The target was ribosomal-protein-S18p-alanine acetyltransferase from a hydrothermal vent metagenome. Its site comprised a surface of β-strands and a neighbouring region lined by loops and helices.

Target sequence: MSAVLDSNRNGFSPMRMSDIEEIMEIELSLYDYPWTKSIFADCIQVGYSCWAYIQNYQIQAYCVLSAGAGEAHILTLCVHKDFQRQGIGKLLLEHLIDLAKDHRAEVLLLEVRPSNVSAVHLYHNYGFNEVGARKAYYPAKDGREDALIMALDLTFD

Starting minibinder, 63 residues: DEEEERLVRELIDLIREVMRSKRNGDDDTEELKRRITEVIDKLYKYRPFGFLPEKGVPRRVAV

Predicted structure:
């Protein structure tokens, strides 16, 4: 018997394969070009750091971090649309920074749409800087949008 | 493994150089940024199954 112990997952919890169905409901509600269920499953199976943020028995947010030989990369960071702009994105970012440090990363990387002004602002507030770009990386309604590549130097105090 | 480690060291050094240049008021960092992007692309060859860029699924954030 452990279902009761497992069902009380308030806060940050490692993402399980059984979470993916609920995550896909959120994913489909947020994106015109969502990740697929198999992409989330692959992330778990290859051993990326995959996390859900759970409150009141509901996944409110999720994230995936890839950590390599001294660098880490945020692959996704998503907050359920009903819970956005309530500071949960900040909590996830702080969690990812801690995870990157636990993996001994010296730098934390991400891509973001320049038009996602709130996310760019959040990252600047945490000390991320623009370090590159990817032309036409993101699909958009009338063509494509470049990605901004941002980095946080984890060795600064 | 050794090549991956060398690429990571180069990436970190380049990122620090961009940040140092910005602090010093030097706005001409575009060549550094192009090199950073190239090194990141080389590092993704070491990721399991060539995740995301080769599948056409971008990394993204919704906050």
């Amino acid at each position: 018997m452990s279902a009761v112990l497992d069902s009380n997952r308030n806060g940050f919890s490692p993402m399980r394969m059984s979470d993916i169905e609920e995550i896909m409901e959120i994913e489909l509600s947020l994106y015109d070009y969502p990740w697929t269920k198999s992409i989330f499953a692959d992330c778990i199976q290859v051993g990326y750091s995959c996390w859900a943020y759970i409150q009141n028995y509901q996944i409110q947010a999720y994230c995936v971090l890839s950590a390599g030989a001294g660098e880490a990369h945020i692959l996704t960071l998503c907050v359920h649309k009903d819970f956005q702009r309530q500071g949960i994105g900040k909590l996830l970012l702080e969690h990812l920074i801690d995870l990157a440090k636990d993996h001994r990363a010296e730098v934390l990387l991400l891509e973001v749409r320049p038009s996602n002004v709130s996310a760019v602002h959040l990252y600047h507030n945490y000390g991320f800087n623009e370090v590159g770009a990817r032309k036409a990386y993101y699909p958009a309604k009338d063509g494509r949008e470049d990605a901004l590549i941002m980095a946080l130097d984890l060795t600064f105090d | 493994d050794e090549e991956e480690e060398r690429l990571v060291r180069e990436l970190i050094d380049l990122i620090r150089e961009v940040m140092r240049s910005k602090r010093n008021g030097d706005d001409d960092t575009e060549e550094l940024k192009r090199r950073i992007t190239e090194v990141i692309d080389k590092l993704y060859k070491y990721r399991p199954f060539g995740f995301l860029p080769e599948k056409g699924v971008p990394r993204r954030v919704a906050v």

Two binder helices lay against the strands, and a long loop led to a short terminal strand paired with target L75, L77 and V79. All structures and effects on binding were computed, not measured. Each mutant was made from the best design so far, called the working design, and only those that improved on it were kept.

In I12T+R47F+A62K, the original first-helix I12 had rested on target E106 and V107, loop R47 had bonded to target S66 and E71, and strand A62 had touched target Y31, L77 and V79. Once these replacements were introduced, predicted binding weakened. K62 kept the strand pairing, but T12 made little contact and F47 traded its polar bonds for packing on target H73. Either loss could have contributed.

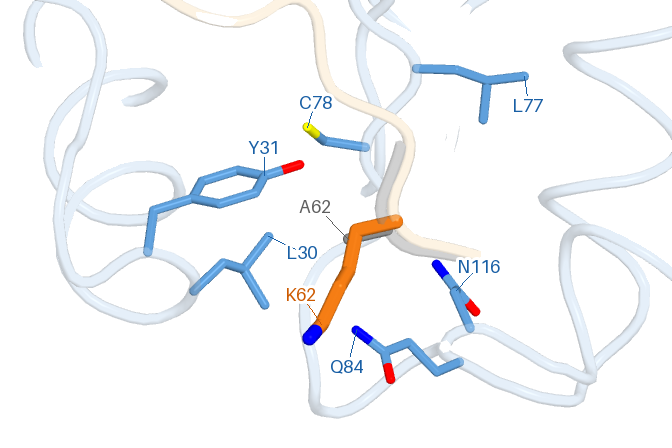
A62K near target Y31, L77 and C78, with the old side chain gray, the new one orange and target residues blue. Dashes in these pictures mark polar contacts in a single prediction; some don't hold up in repeat predictions, and the text doesn't count them.

I36E+F49E+L52Y changed second-helix I36, which lay on target V131, and two loop residues: F49 against target D42 and V46, and L52 against target W35. The predicted interface was far worse than the working design's. No reliable pose emerged, although carboxylates would plausibly suit neither the target's valines nor its acidic D42.

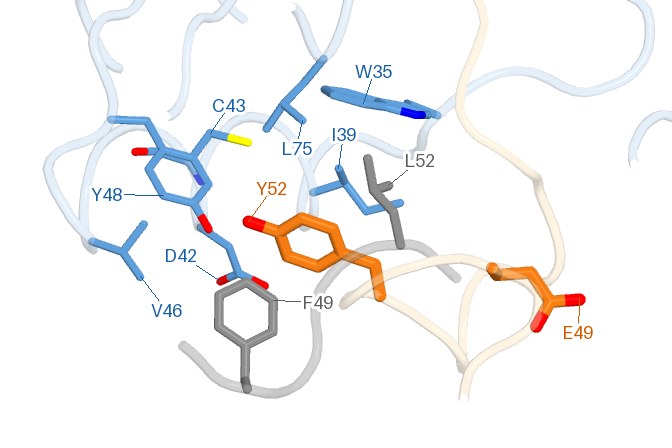
L52Y and F49E with target W35, D42 and V46.

I12V+P48G shortened I12 beside target E106 and V107 and removed a loop proline touching target V46 and Y48. Computed binding stayed about level. V12 still reached target V107, while G48 held no lasting contact, suggesting that the proline's packing was dispensable.

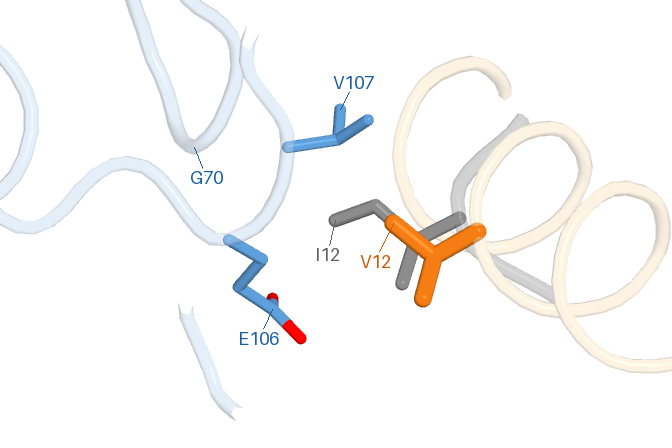
I12V beside target G70, E106 and V107.

F49L+P58L+V63L altered F49 on target D42 and V46, loop P58 on target W35 and Y137–P139, and terminal V63 on target G89, A119 and L122. The replacements were predicted to make the binder tighter, and entered the working design. L49 added target C43 and Y48, L63 added target L77, and L58 lost target P139. Fuller nonpolar packing probably helped, though no leucine was tested alone.

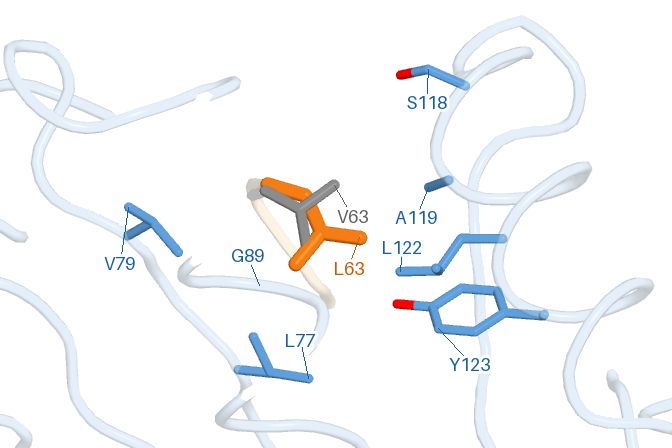
V63L among target L77, G89, A119 and L122.

T37V+P53I replaced second-helix T37, which hydrogen-bonded to the target A133 backbone and touched target I149, and loop P53, which had no regular partner. When modelled, the mutant performed much like the working design. V37 lost the hydrogen bond, while I53 gained contacts with target L75 and Y137, perhaps in compensation.

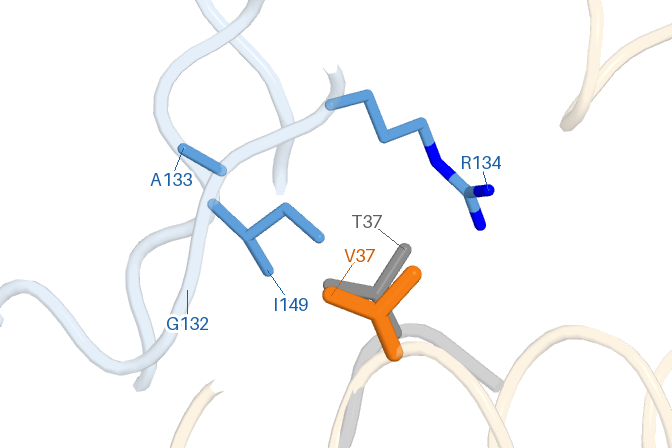
T37V near target A133, R134 and I149.

Before L11M+R16V+A62Q, first-helix L11 grazed target E71 and L109, R16 formed salt bridges with target E106 and D153, and A62 paired with the target strand. The prediction placed the mutant below the working design. M11 and Q62 both gained packing, but V16 lost contact. The missing salt bridges were a plausible cause, though a larger residue 62 might also have hurt.

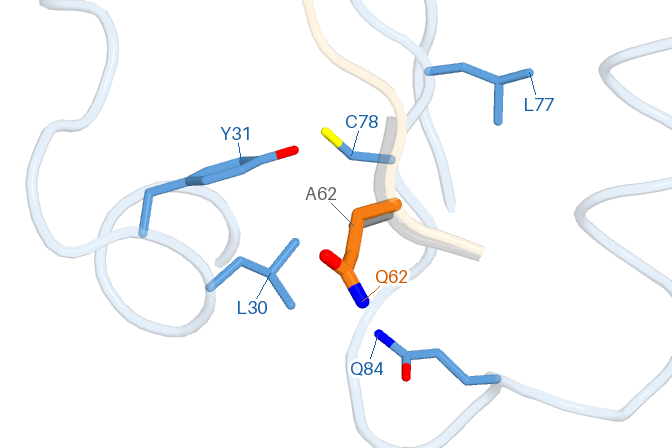
A62Q beside target L30, Y31 and C78.

T37D+I40V+R60I changed T37 near target A133, its helical neighbour I40 on target L109 and I149, and strand R60, which formed a salt bridge with target E27 and paired with target L75 and L77. With these in place, the modelled binder became weaker. The pose shifted, D37 and V40 met target R134, and I60 left the strand pairing for target N116. The loss could not be assigned to one position.

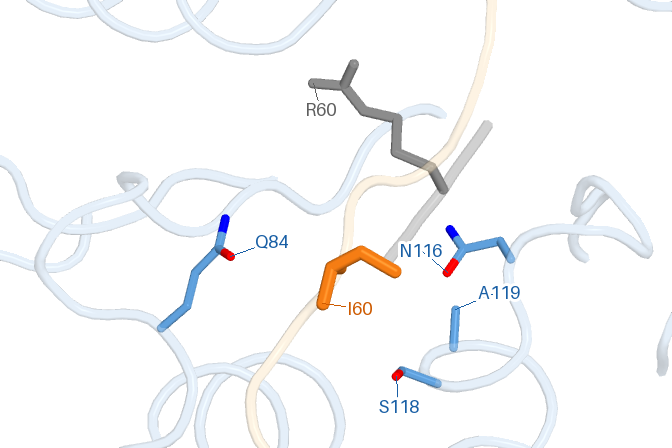
R60I near target Q84 and N116, with the old binder laid onto the new pose.

In F51Y+R59L, loop F51 had touched target W35, Y48 and L75, and loop R59 had formed a salt bridge with target E111 while lying near target R134. The computed interface was about equal to the working design's. Y51 hydrogen-bonded to target R134, and L59 kept its backbone bonds and some packing. Relief of repulsion between the arginines may have offset the lost salt bridge.

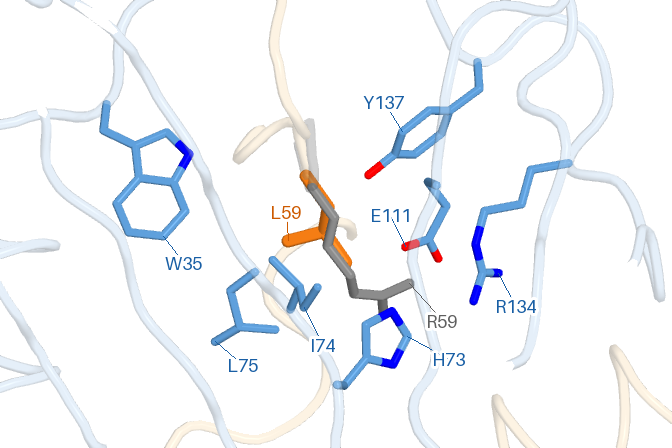
R59L among target L75, E111 and R134.

V8Q+I12W+T37D affected both helices: V8 against target A69–E71, I12 against target E106 and V107, and T37 against target A133 and I149. Predicted binding dropped sharply. There was no dependable pose to inspect, but tryptophan may have been too bulky for the space under the first helix.

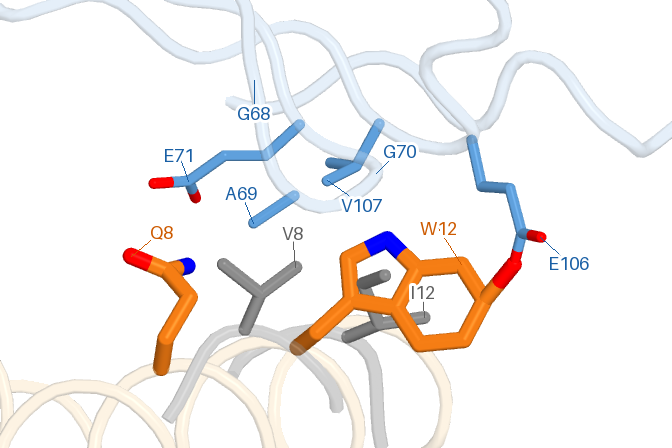
I12W and V8Q with target A69, G70, E106 and V107.

I15R+L43F+Y44L replaced first-helix I15, set against target V107, V131 and A151, and second-helix L43 and Y44, on target E71 and H73 respectively. These changes were expected to make the binder far looser. Its placement became uncertain, possibly because R15 brought charge to a nonpolar patch, although L44 also lacked tyrosine's hydrogen-bonding hydroxyl.

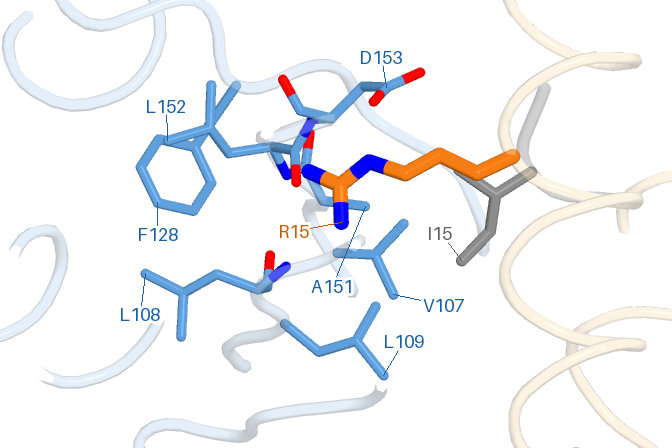
I15R near target V107, L109 and A151, with the mutant laid onto the earlier design's pose.

E4A+L49F+R60G changed first-helix E4 on target A69, reverted L49 on target D42, C43, V46 and Y48, and removed the arginine that reached target E27. On computed binding, the mutant underperformed the working design. A4 and G60 only brushed the target, and F49 retained just target V46. Reduced loop packing and lost strand pairing could both have mattered.

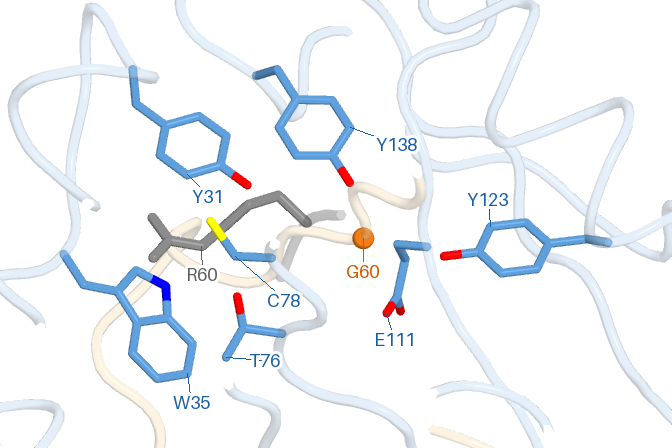
R60G with target Y31, W35, T76 and Y138.

F51R+R60Y exchanged F51, on target W35, Y48 and L75, and R60, on target E27, Y31 and W35. Modelling placed it roughly level with the working design. The pose shifted, R51 approached the like-charged target R134, and Y60 merely grazed target Q84. The contacts did not explain this tolerance, which cautioned against blaming earlier losses on position 60 alone.

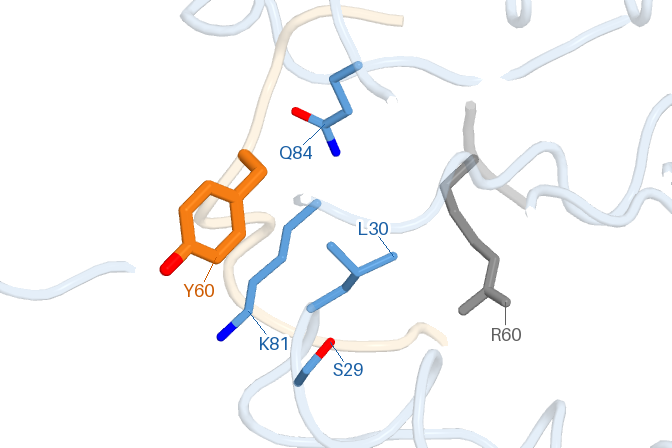
R60Y near target L30 and Q84, with the old binder laid onto the new pose.

M19I+P53I+R59G involved first-helix M19 on target N129 and A151, the unengaged P53, and R59 near target E111 and R134. Once they were introduced, the binder became tighter in prediction, and this mutant became the working design. I19 kept target N129, I53 engaged target R134 and Y137, and G59 formed a backbone hydrogen bond with target L75. Glycine may have let the chain settle against the target strand. Because P53I had earlier appeared without a net gain, the combination may have mattered.

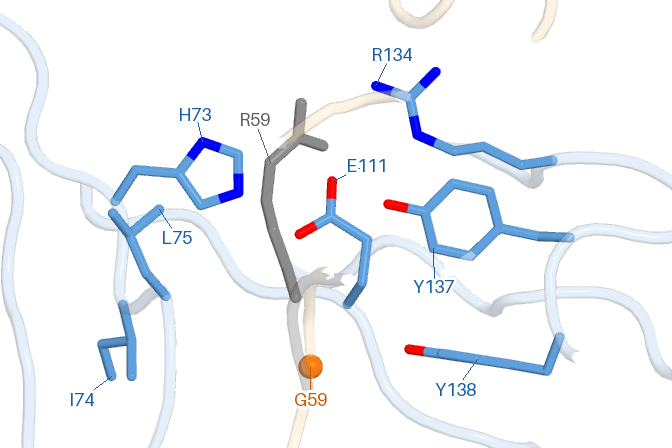
R59G beside target L75, E111, R134 and Y137.

I12V+E54M+L63N changed I12 on target G70, E106 and V107, loop E54, which lacked a stable contact, and L63 on target G89, A119 and L122. The modelled interface was worse than the working design's. V12 lost target G70, M54 made only glancing contacts, and N63 exchanged its packing for a hydrogen bond to target S118. Since I12V had been tolerated before, the polar terminal residue was a likelier cause.

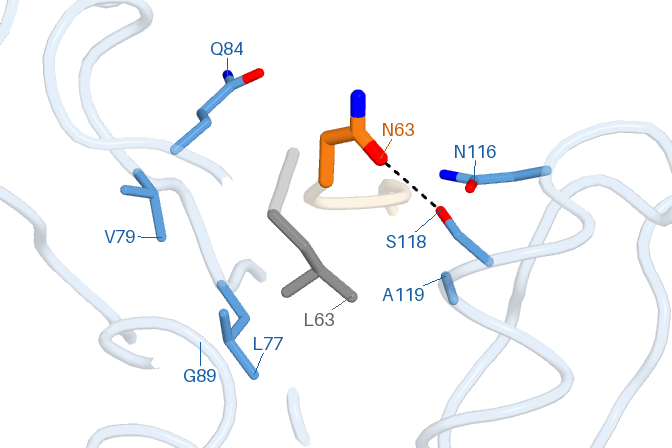
L63N near target G89, S118 and A119.

In K42A+V61T, second-helix K42 had no persistent target contact, whereas strand V61 lay against target A119 and Y123. Predicted binding rose, and both replacements were carried forward. A42 remained unengaged, while T61 kept the packing and added a hydrogen bond to target Y123. A hydroxyl on a valine-shaped side chain plausibly explained the gain, though an indirect effect of A42 was not excluded.

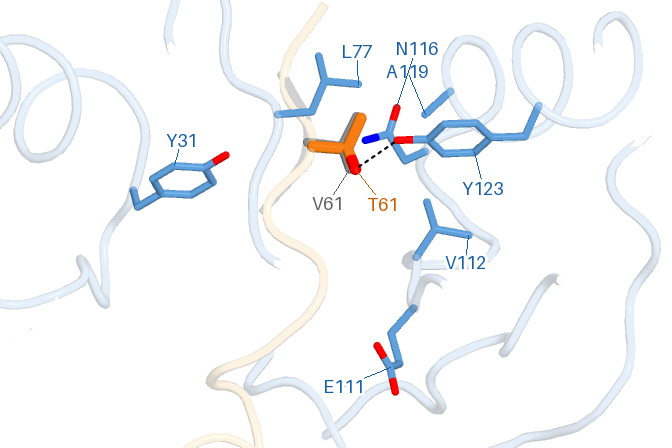
V61T among target N116, A119 and Y123.

L43Q+L58F+R60N replaced L43 on target E71, L58 on target L75, E111 and Y137, and R60 opposite target E27. They were predicted to leave the binder neither appreciably tighter nor looser. Q43 made scant contact, and F58 lay on target H73 and L75. N60 lost the salt bridge but kept backbone bonds to target T76 and L77, which may have sufficed.

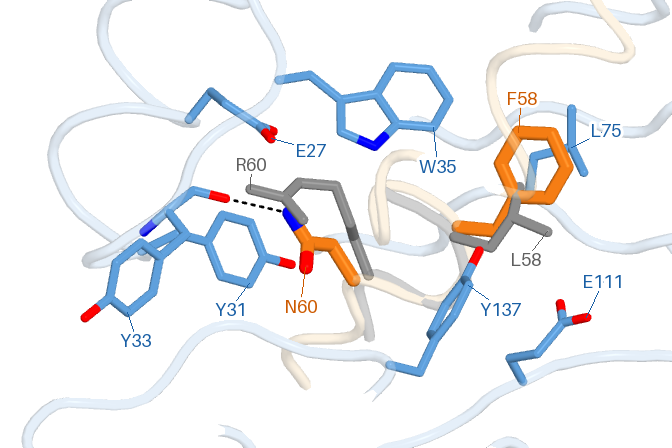
R60N and L58F with target E27, Y31, L75 and Y137.

R16I+R23K+I36Y altered R16, bonded to target E106, D153 and T155, first-helix R23 on target F156, and I36 on target V131. In the computed comparison, the mutant fell far short of the working design. I16 lost the polar bonds, K23 lost contact, and Y36 met target I149 instead, while binder I15 left target V131 and A151. Lost charge pairing and added bulk may together have unsettled the helices.

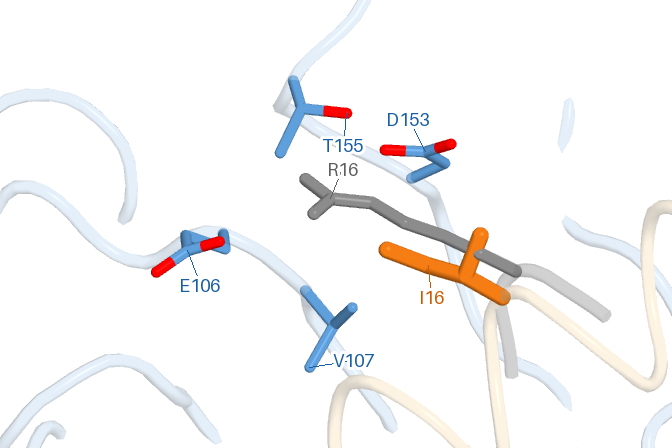
R16I beside target E106, D153 and T155.

R23N+I36L+R60K changed R23 on target F156, I36 on target V131, and R60 on target E27, Y31, P34 and W35. The calculation placed it about level with the working design. N23 lost contact and K60 lost the salt bridge, but L36 still covered target V131 and K60 kept most of its packing. The two lost interactions therefore appeared dispensable.

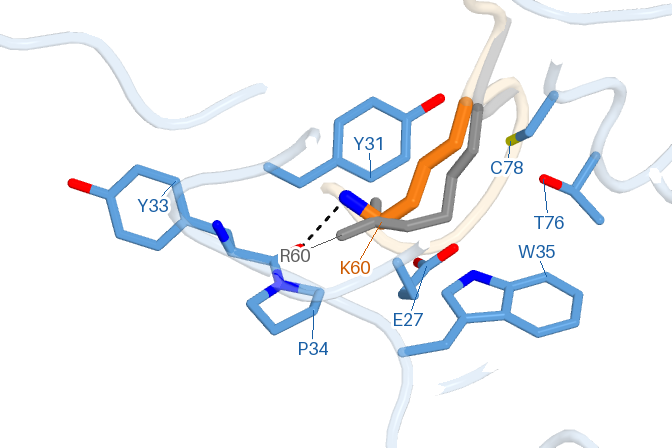
R60K among target E27, Y31, P34 and W35.

The best design overall was the one reached with K42A+V61T. It carried M19I+K42A+F49L+P53I+P58L+R59G+V61T+V63L and was predicted to bind far better than the starting design, with a confidently modelled interface.

Final sequence: DEEEERLVRELIDLIREVIRSKRNGDDDTEELKRRITEVIDALYKYRPLGFLIEKGVLGRTAL

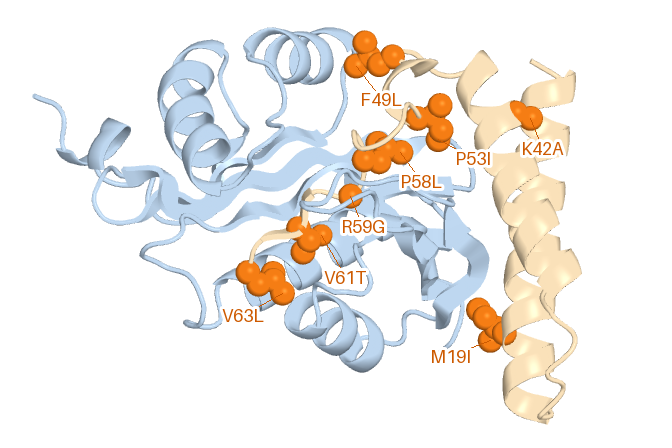
The final complex, with the target pale blue, the binder pale orange and side chains that differ from the start as orange spheres.

Although replacements were always tested in groups, the predictions favored a recognizable pattern. On the binder's helices, they favored moderately sized aliphatic residues at 8, 12, 15, 36 and 40, covering target G70, V107, L109, V131 and I149, with R16 facing the acidic target pair E106 and D153. Mutants that put charge or large rings into this nonpolar face, or removed R16, consistently fared worse.

In the binder's loop and tail, the predictions favored leucines at 49, 58 and 63, isoleucine at 53 together with glycine at 59, and threonine at 61 beside target Y123. Neither arginine at 59 or 60 appeared essential, and lysine or asparagine at 60 preserved backbone pairing with target L77. The changes to avoid, as far as grouped predictions could show, were glycine or isoleucine at 60, long side chains in place of A62, and a polar residue at 63.